# Fitting a minibinder to 3-oxoacyl-[acyl-carrier-protein] synthase 3

This site on 3-oxoacyl-[acyl-carrier-protein] synthase 3 from Streptomyces poses a mixed chemical problem. Nonpolar side chains and glycines lie beside several arginines, so a binder must cover a greasy surface while accommodating positive charges that are costly to remove from water.

Target sequence: MARGAGRLTGIGAYRPGGLLTSAELDTRFGHEDGYIEQITGIRTRLKADPDDTFVEMAAQAADKALAQAGVLAQDLDCVLFSSASSVGQASCRAASLTHRIGAGRAGGFDVNGGCAGFGYGLTLASGLIAAQQARQILVVAAERLSDITDPDDCATVMVFGDAAGAAVVSAAEHPGIGPAVWGTHGPGEPWMTSAPRKPGAARPYMHMDGTRVVRWFGSHMPQVAQEALGAAGLSWDDIGAFVPHQCNGRLIDAMVRRLRPPEHVAIARSIVTDGNTSSASIPLALESLLASATVRPGDKALLLGFGAGLTWCAQVVELP

Starting binder, 63 residues: MSSEIIQFRLINLFFIVIMMDKDDDDEEDKEEKKEIREEIEKLKPDANDEQMEDIKELEKLLN

This is the structural model for those sequences.
């Protein structure tokens, strides 16, 4: 396997305790029982309460990833903080996180790669290790999409959830992170915008031209997935799991039908209970696959992150 | 059917149709295309003008 530097040594997730069910949404929006779950492939969405701040959720996920890796927070060299839902913040969330977890003198910065931000963070971590600027790096994705979701807009409420995921990337003699196939499509930037602020709202709600977004991604993501396998020198036969961004259950079904991975390849479907947690979806999906023993340490996963920007990042990783 | 639900259904249908392999026009694909056309007809009565333009584009992709 052609590889970049470093390997995943720990994965962690924080799932807030609140849930929003499709059954509740059926009642709220006047649909028959089972309708919203049928059209989305989502049964529940995770919902943060006010105490689940971006930094607190990130810290909880980070603690679990560090424990799995056997890495003390004070031994981290760098913290990368990904979020698509905290855009417009002047402060650096990575700095608050280093303080919160006791990461000593670690460097840190925020990454906004949209829903692909976790993969961008892994790629940056691999590059920093290759350049000998770090040996232990924390990559966190934390999202509070409910902050920017209009509660009266069924089309967004029924999709998005709140969560944080984390990974520790460590220098290693035998690297386990493959080359990234990543990119942007800048003409698509207006396809996700903010609606004008409603009176009393803390921030504007998101507005997305979803058909333009999915038409573009549908035409391009299958090739990106195949290119990531090729860049790693692998085929589907070498892959134990396919982990696409958990955007919409029906879109995952369509992608899998197009790619036709062999039957042994586990398909991540954490969206069923988590909802779409943006850049947190991939680390949550990885944690879920490992926790259920659907995959084992050392198995290879093809990650495919994509989202508004437009942005994408695909890579093969070896699981810790 | 609300405008938001029609929009979401169109999002799913566009992605599904774009993911279909046009070189595999076997009996299974023909049956799936028939089901998709039936789904589109369910959306039309409440679709707004912009959604009707999306429906026209979707129908072109199916042919």
């Amino acid at each position: 396997m052609a590889r970049g530097a470093g390997r995943l040594t720990g994965i962690g997730a924080y799932r807030p305790g609140g849930l929003l069910t499709s059954a509740e949404l059926d009642t709220r929006f006047g649909h028959e029982d089972g309708y919203i779950e049928q059209i989305t492939g989502i049964r529940t969405r995770l919902k943060a309460d006010p105490d689940d701040t971006f930094v607190e959720m990130a810290a909880q996920a980070a603690d679990k990833a560090l424990a799995q890796a056997g890495v003390l927070a004070q031994d981290l060299d760098c913290v990368l903080f990904s979020s698509a839902s905290s855009v417009g913040q002047a402060s650096c969330r990575a700095a608050s996180l280093t303080h919160r977890i006791g990461a000593g003198r670690a460097g840190g910065f925020d990454v906004n790669g949209g829903c692909a931000g976790f993969g961008y963070g892994l790629t940056l971590a691999s590059g920093l290790i290759a350049a000998q600027q770090a040996r232990q790096i924390l990559v966190v994705a934390a999202e509070r999409l409910s902050d920017i979701t209009d509660p009266d807009d069924c089309a967004t409420v029924m999709v998005f959830g709140d969560a944080a995921g984390a990974a520790v990337v460590s220098a290693a003699e035998h690297p386990g992170i493959g080359p990234a196939v990543w990119g942007t499509h800048g003409p698509g930037e207006p396809w996700m915008t903010s609606a004008p602020r409603k009176p009393g709202a803390a921030r504007p709600y998101m507005h997305m031209d979803g058909t333009r977004v999915v038409r573009w991604f549908g035409s391009h993501m299958p090739q990106v997935a195949q290119e990531a396998l090729g860049a790693a020198g692998l085929s589907w036969d070498d892959i134990g799991a396919f982990v696409p961004h958990q955007c919409n259950g029906r879109l995952i079904d369509a992608m899998v039908r197009r790619l036709r991975p062999p039957e042994h390849v586990a398909i991540a479907r954490s969206i069923v209970t988590d909802g779409n947690t943006s850049s947190a979806s991939i680390p949550l999906a990885l944690e879920s696959l490992l926790a259920s023993a659907t995959v084992r340490p050392g198995d290879k996963a093809l990650l495919l992150g994509f989202g508004a920007g437009l942005t994408w990042c695909a890579q093969v990783v070896e699981l810790p | 059917m609300s405008s938001e639900i029609i929009q979401f259904r169109l999002i799913n249908l566009f992605f599904i149709v774009i993911m279909m392999d046009k070189d595999d026009d076997d009996e299974e694909d023909k049956e799936e295309k028939k089901e998709i056309r039936e789904e589109i007809e369910k959306l039309k009565p409440d679709a707004n003008d912009e959604q009707m333009e999306d429906i026209k584009e979707l129908e072109k992709l199916l042919n």

Nothing here is measured in a lab: every structure and effect is a computed prediction. All replacements are in the binder.

## Trial 1: Q7I, I18L, M19I, D54R

Given Q7I, I18L, M19I and D54R, the variant is expected to fall far short of the starting design, which remains the running best. In the binder's first helix, I18 originally rests on target R215 and G218, while M19 reaches target G218, P222, A254, M255 and R258. Branched isoleucine may fit there less well than flexible methionine, but the variant cannot be placed reliably, so the cause is uncertain.

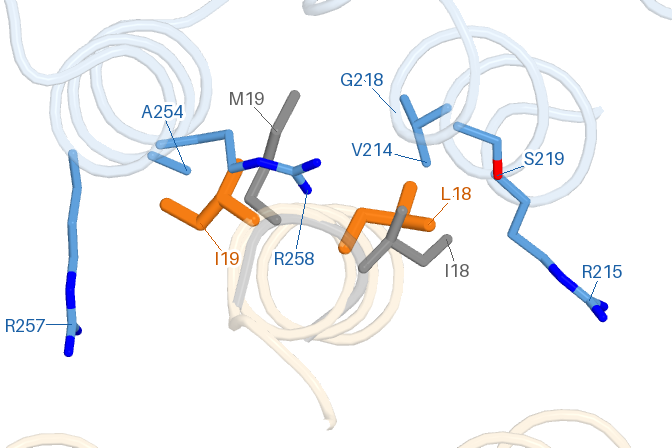
M19I and I18L overlaid on the earlier pose near target R215, G218 and R258, with old side chains gray, new ones orange and target residues blue. The close-ups each come from a single predicted structure, whose polar contacts are dashed; the text follows the consensus of the predictions, so the two can differ.

## Trial 2: I11A, F14L, E32L

The I11A, F14L, E32L mutant looks like an improvement in predicted binding. Binder A11 keeps isoleucine's contacts with target G210, T211 and V214, and L14 stays on target R215 while trading T211 for V214. In the second helix, L32 packs against target R257 where glutamate formed a salt bridge. Binder I5 also gains target C154, and Q7 hydrogen-bonds to target T211, suggesting that the first helix settles in better. All three replacements carry forward.

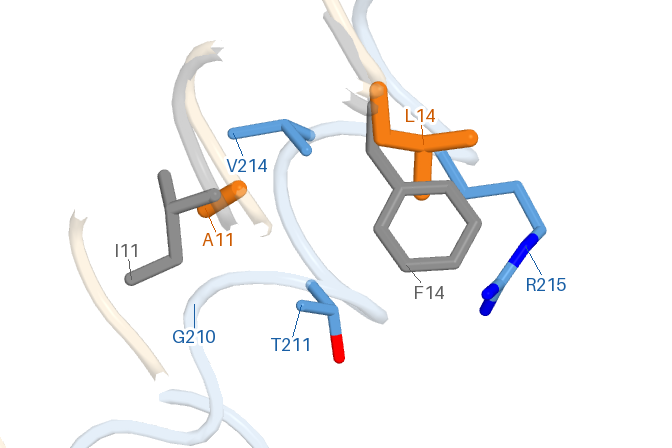
I11A and F14L beside target G210, T211, V214 and R215.

## Trial 3: F15L, D26E, L32R, D54S

Set against the running best, the F15L, D26E, L32R, D54S variant is predicted to bind far more weakly and is dropped. Its placement is unclear, leaving only the old contacts as clues. Binder F15 covers target V214, G218, L251 and A254, a patch that leucine may fill less completely. D54S removes the third helix's salt bridge to target R215, and L32R could repel target R257, which binder D26 only grazes.

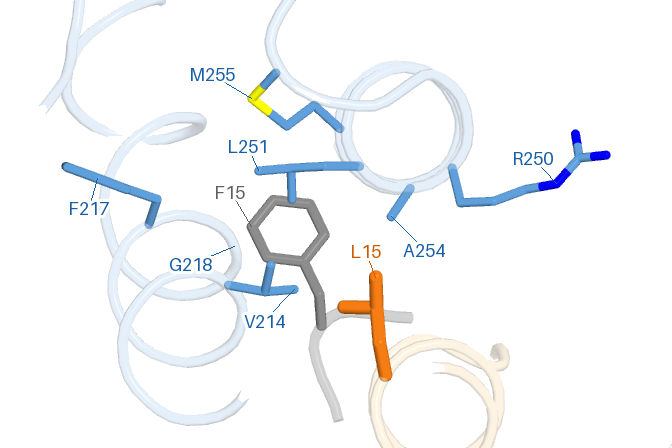
F15L among target V214, G218, L251 and A254.

## Trial 4: N12T, D21E, E28D, L61M

For N12T, D21E, E28D and L61M, the computed effect on binding is favorable. Binder T12 keeps asparagine's hydrogen bond to target N248 and its contact with R250, loses a bond to the I39 backbone, and gains L251. Threonine's hydroxyl and methyl groups plausibly suit this partly polar spot, although its contribution is not isolated. Binder D28 swaps a salt bridge with target R257 for a backbone hydrogen bond, while E21 and M61 make no lasting contact. All four replacements carry forward.

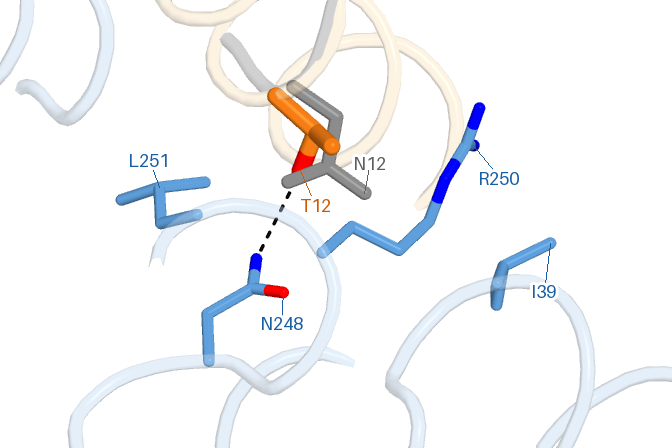
N12T near target I39, N248, R250 and L251.

## Trial 5: A11I, L14F, M19L, K22D

Given A11I, L14F, M19L and K22D, binding is expected to fall well below that of the running best, which stands. Binder positions 11 and 14 regain their original side chains without changing partners. L19 misses target M255, perhaps through shorter reach. In the binder loop, D22 loses lysine's contact with target R258, so an opposite charge does not guarantee a salt bridge.

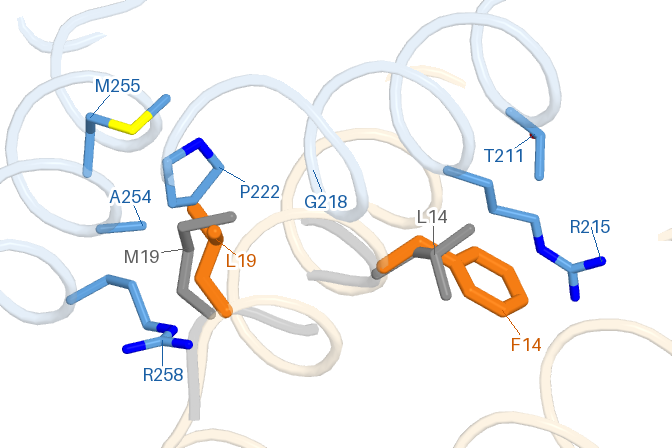
M19L and L14F with target T211, R215, M255 and R258.

## Trial 6: R9K, F15L, I18R, E39A

The R9K, F15L, I18R, E39A mutant looks like a large step backward in predicted binding and is discarded. No trustworthy complex emerges. Beforehand, binder R9 hydrogen-bonds to target Y35, and E39 pairs with target R250. Losing that pair, shrinking binder F15 or placing arginine beside target R215 could each contribute.

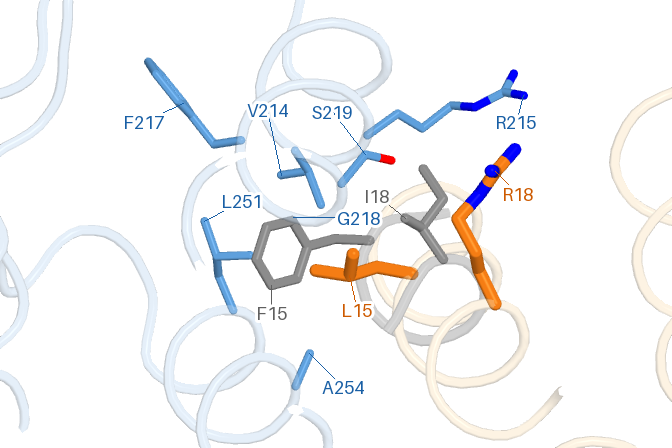
F15L and I18R near target V214, R215, G218 and L251.

## Trial 7: I5T, F8L, F15T, E57D

Compared with the running best, the I5T, F8L, F15T, E57D variant is modelled as much weaker and is not kept. Binder I5 normally touches target Y35, C154, A155 and M158, and F8 lies against target I39, T40, M158 and V159. Shrinking both along with F15 probably sacrifices nonpolar burial, while E57D shortens a salt-bridge partner of target R215. The new contacts cannot be read reliably.

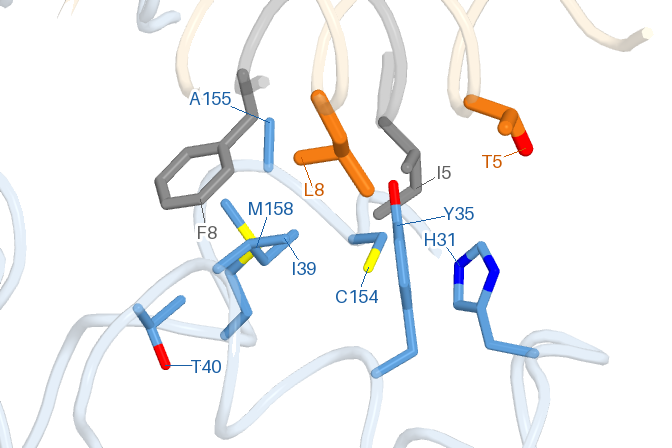
F8L and I5T beside target Y35, I39, T40 and M158.

## Trial 8: R9W, L10H, I18M, D28Q

For R9W, L10H, I18M and D28Q, predicted binding is essentially unchanged, and the running best stays. Binder W9 loses the hydrogen bond to target Y35, Q28 loses the one to target R257, and E39 gives up its salt bridge. Meanwhile, binder H10 hydrogen-bonds to target T211, and M18 adds target S219 and R258. Gains and losses may cancel.

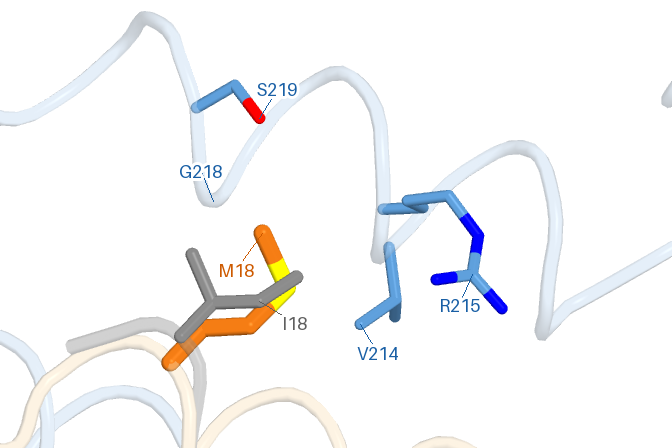
I18M with target V214, R215, G218 and S219.

## Trial 9: A11R, K22Q, E39Y

Given A11R, K22Q and E39Y, the variant is expected to trail the running best by a wide margin and is set aside. Binder R11 touches only target G210, losing T211 and V214, perhaps because charge sits poorly beside valine. Binder Y39 loses glutamate's link to target R250, whereas Q22 still meets target R258.

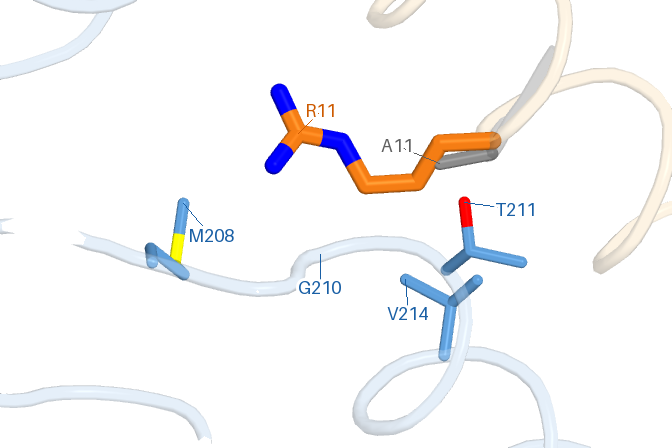
A11R near target M208, G210, T211 and V214.

## Trial 10: R9I, A11F, I16M

The R9I, A11F, I16M mutant looks like a wash in the prediction and is not adopted. Binder I9 keeps target I39 but loses Y35, and M16 stays on target A254. Binder F11 fits against target G210 and V214, so bulk alone at this position seems unlikely to explain the previous result.

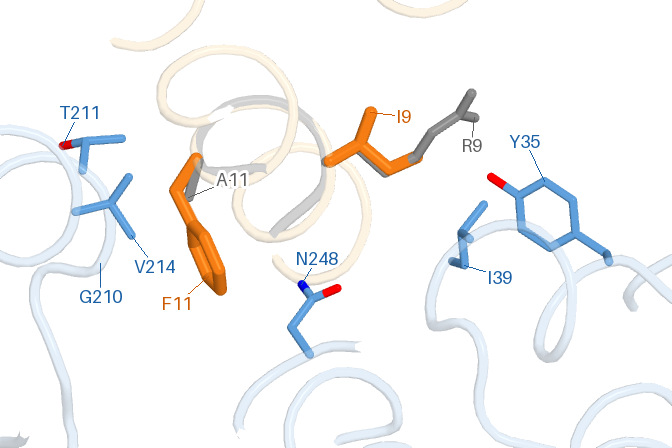
A11F and R9I beside target Y35, I39, G210 and V214.

## Trial 11: F8V, L10G, T12I, M19V

Versus the running best, the F8V, L10G, T12I, M19V variant is predicted to bind far more weakly and is dropped. It finds no convincing position on the target. The valines shorten two broadly packed side chains, I12 lacks a hydroxyl for target N248, and glycine may loosen the binder's helix, although L10 itself hardly meets the target.

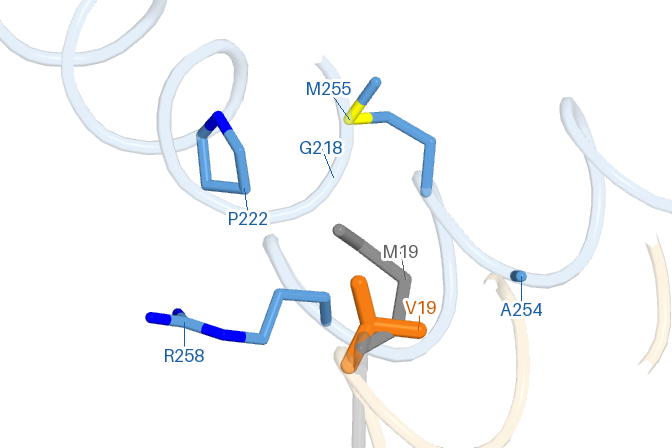
M19V overlaid on the earlier pose near target G218, P222, M255 and R258.

## Trial 12: R9E, L14F, M19F, K22D

For R9E, L14F, M19F and K22D, the computed effect is strongly unfavorable, so none is kept. Binder E9 preserves arginine's contacts, but F14, F19 and D22 lose target T211, M255 and R258, respectively. A rigid ring may be unable to follow methionine's path. However, trial 5 shares L14F and K22D, so these are suspects too.

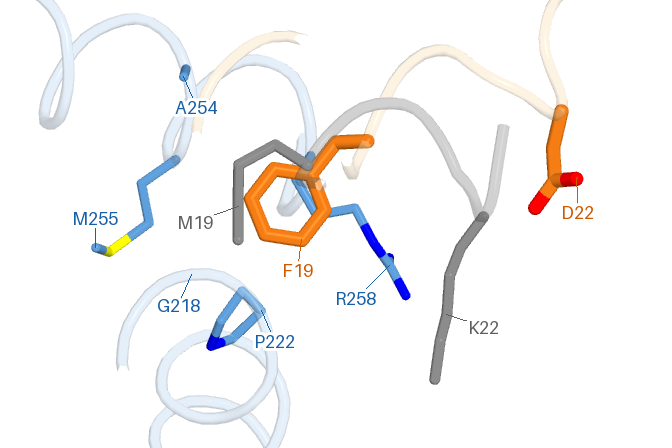
M19F and K22D with target G218, P222, M255 and R258.

## Trial 13: I5Y, K22L, D28S, E39D

Given I5Y, K22L, D28S and E39D, the variant is expected to fall far short of the running best, which holds. Tyrosine may crowd the space by target Y35 and M158, while the other replacements alter partners of target R258, R257 and R250. Without a dependable structure, this remains conjecture.

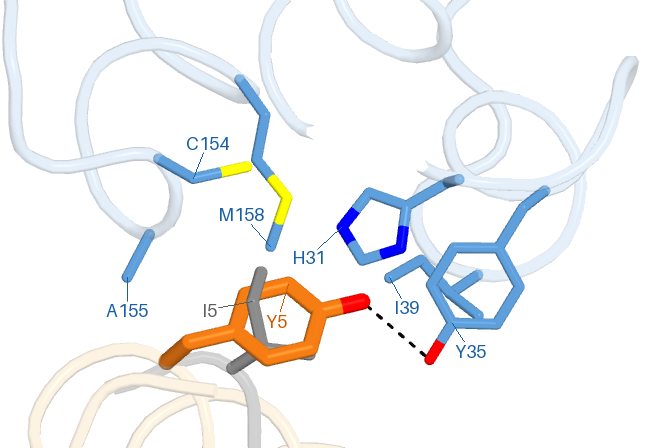
I5Y among target Y35, C154, A155 and M158.

## Trial 14: I16S, M19V, D26Q, E57Q

The I16S, M19V, D26Q, E57Q mutant looks like a step backward in predicted binding and is discarded. Binder V19 loses target P222 and M255, though it gains a backbone hydrogen bond to R258. Binder S16 only brushes target A254, Q26 remains peripheral, and the salt bridges to target R215 and R250 disappear. Reduced packing and charge pairing may both matter.

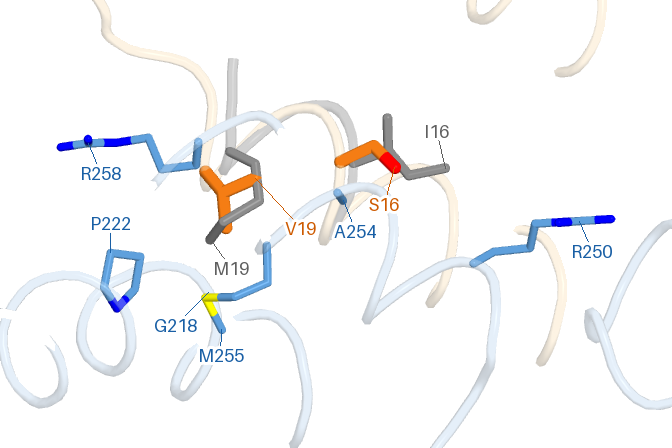
M19V and I16S near target P222, A254, M255 and R258.

## What this target wants

The best design overall comes from trial 4 and is predicted to bind far better than the start. It carries I11A, N12T, F14L, D21E, E28D, E32L and L61M.

Final sequence: MSSEIIQFRLATLLFIVIMMEKDDDDEDDKELKKEIREEIEKLKPDANDEQMEDIKELEKMLN

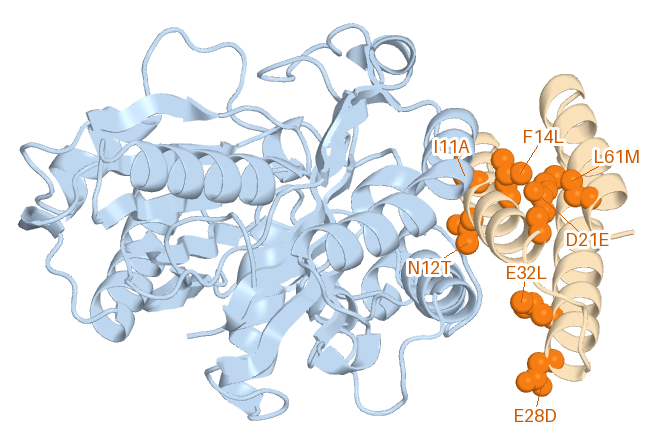
The final complex, with the target pale blue, the binder pale orange and side chains that differ from the start as orange spheres.

Because replacements always come in groups, preferences at single positions are inferences. The predictions favor a nonpolar face on the binder's first helix: branched I5, aromatic F8 and F15, and long, flexible M19. They also favor A11 and L14 together, and threonine at 12 beside target N248 and L251. Acidic binder residues D23, D29, E39 and E57 pair with the surrounding arginines, though the E39 bridge can be lost without a net predicted penalty.

Binder positions 9, 10, 11, 16 and 18 accept some uncharged alternatives. The predictions argue against shrinking the aromatic anchors, replacing I5 or M19, or introducing arginine at 11, 18 or 32. Every variant replacing binder K22 also fares poorly, so its nearness to target R258 is not reason enough to change it.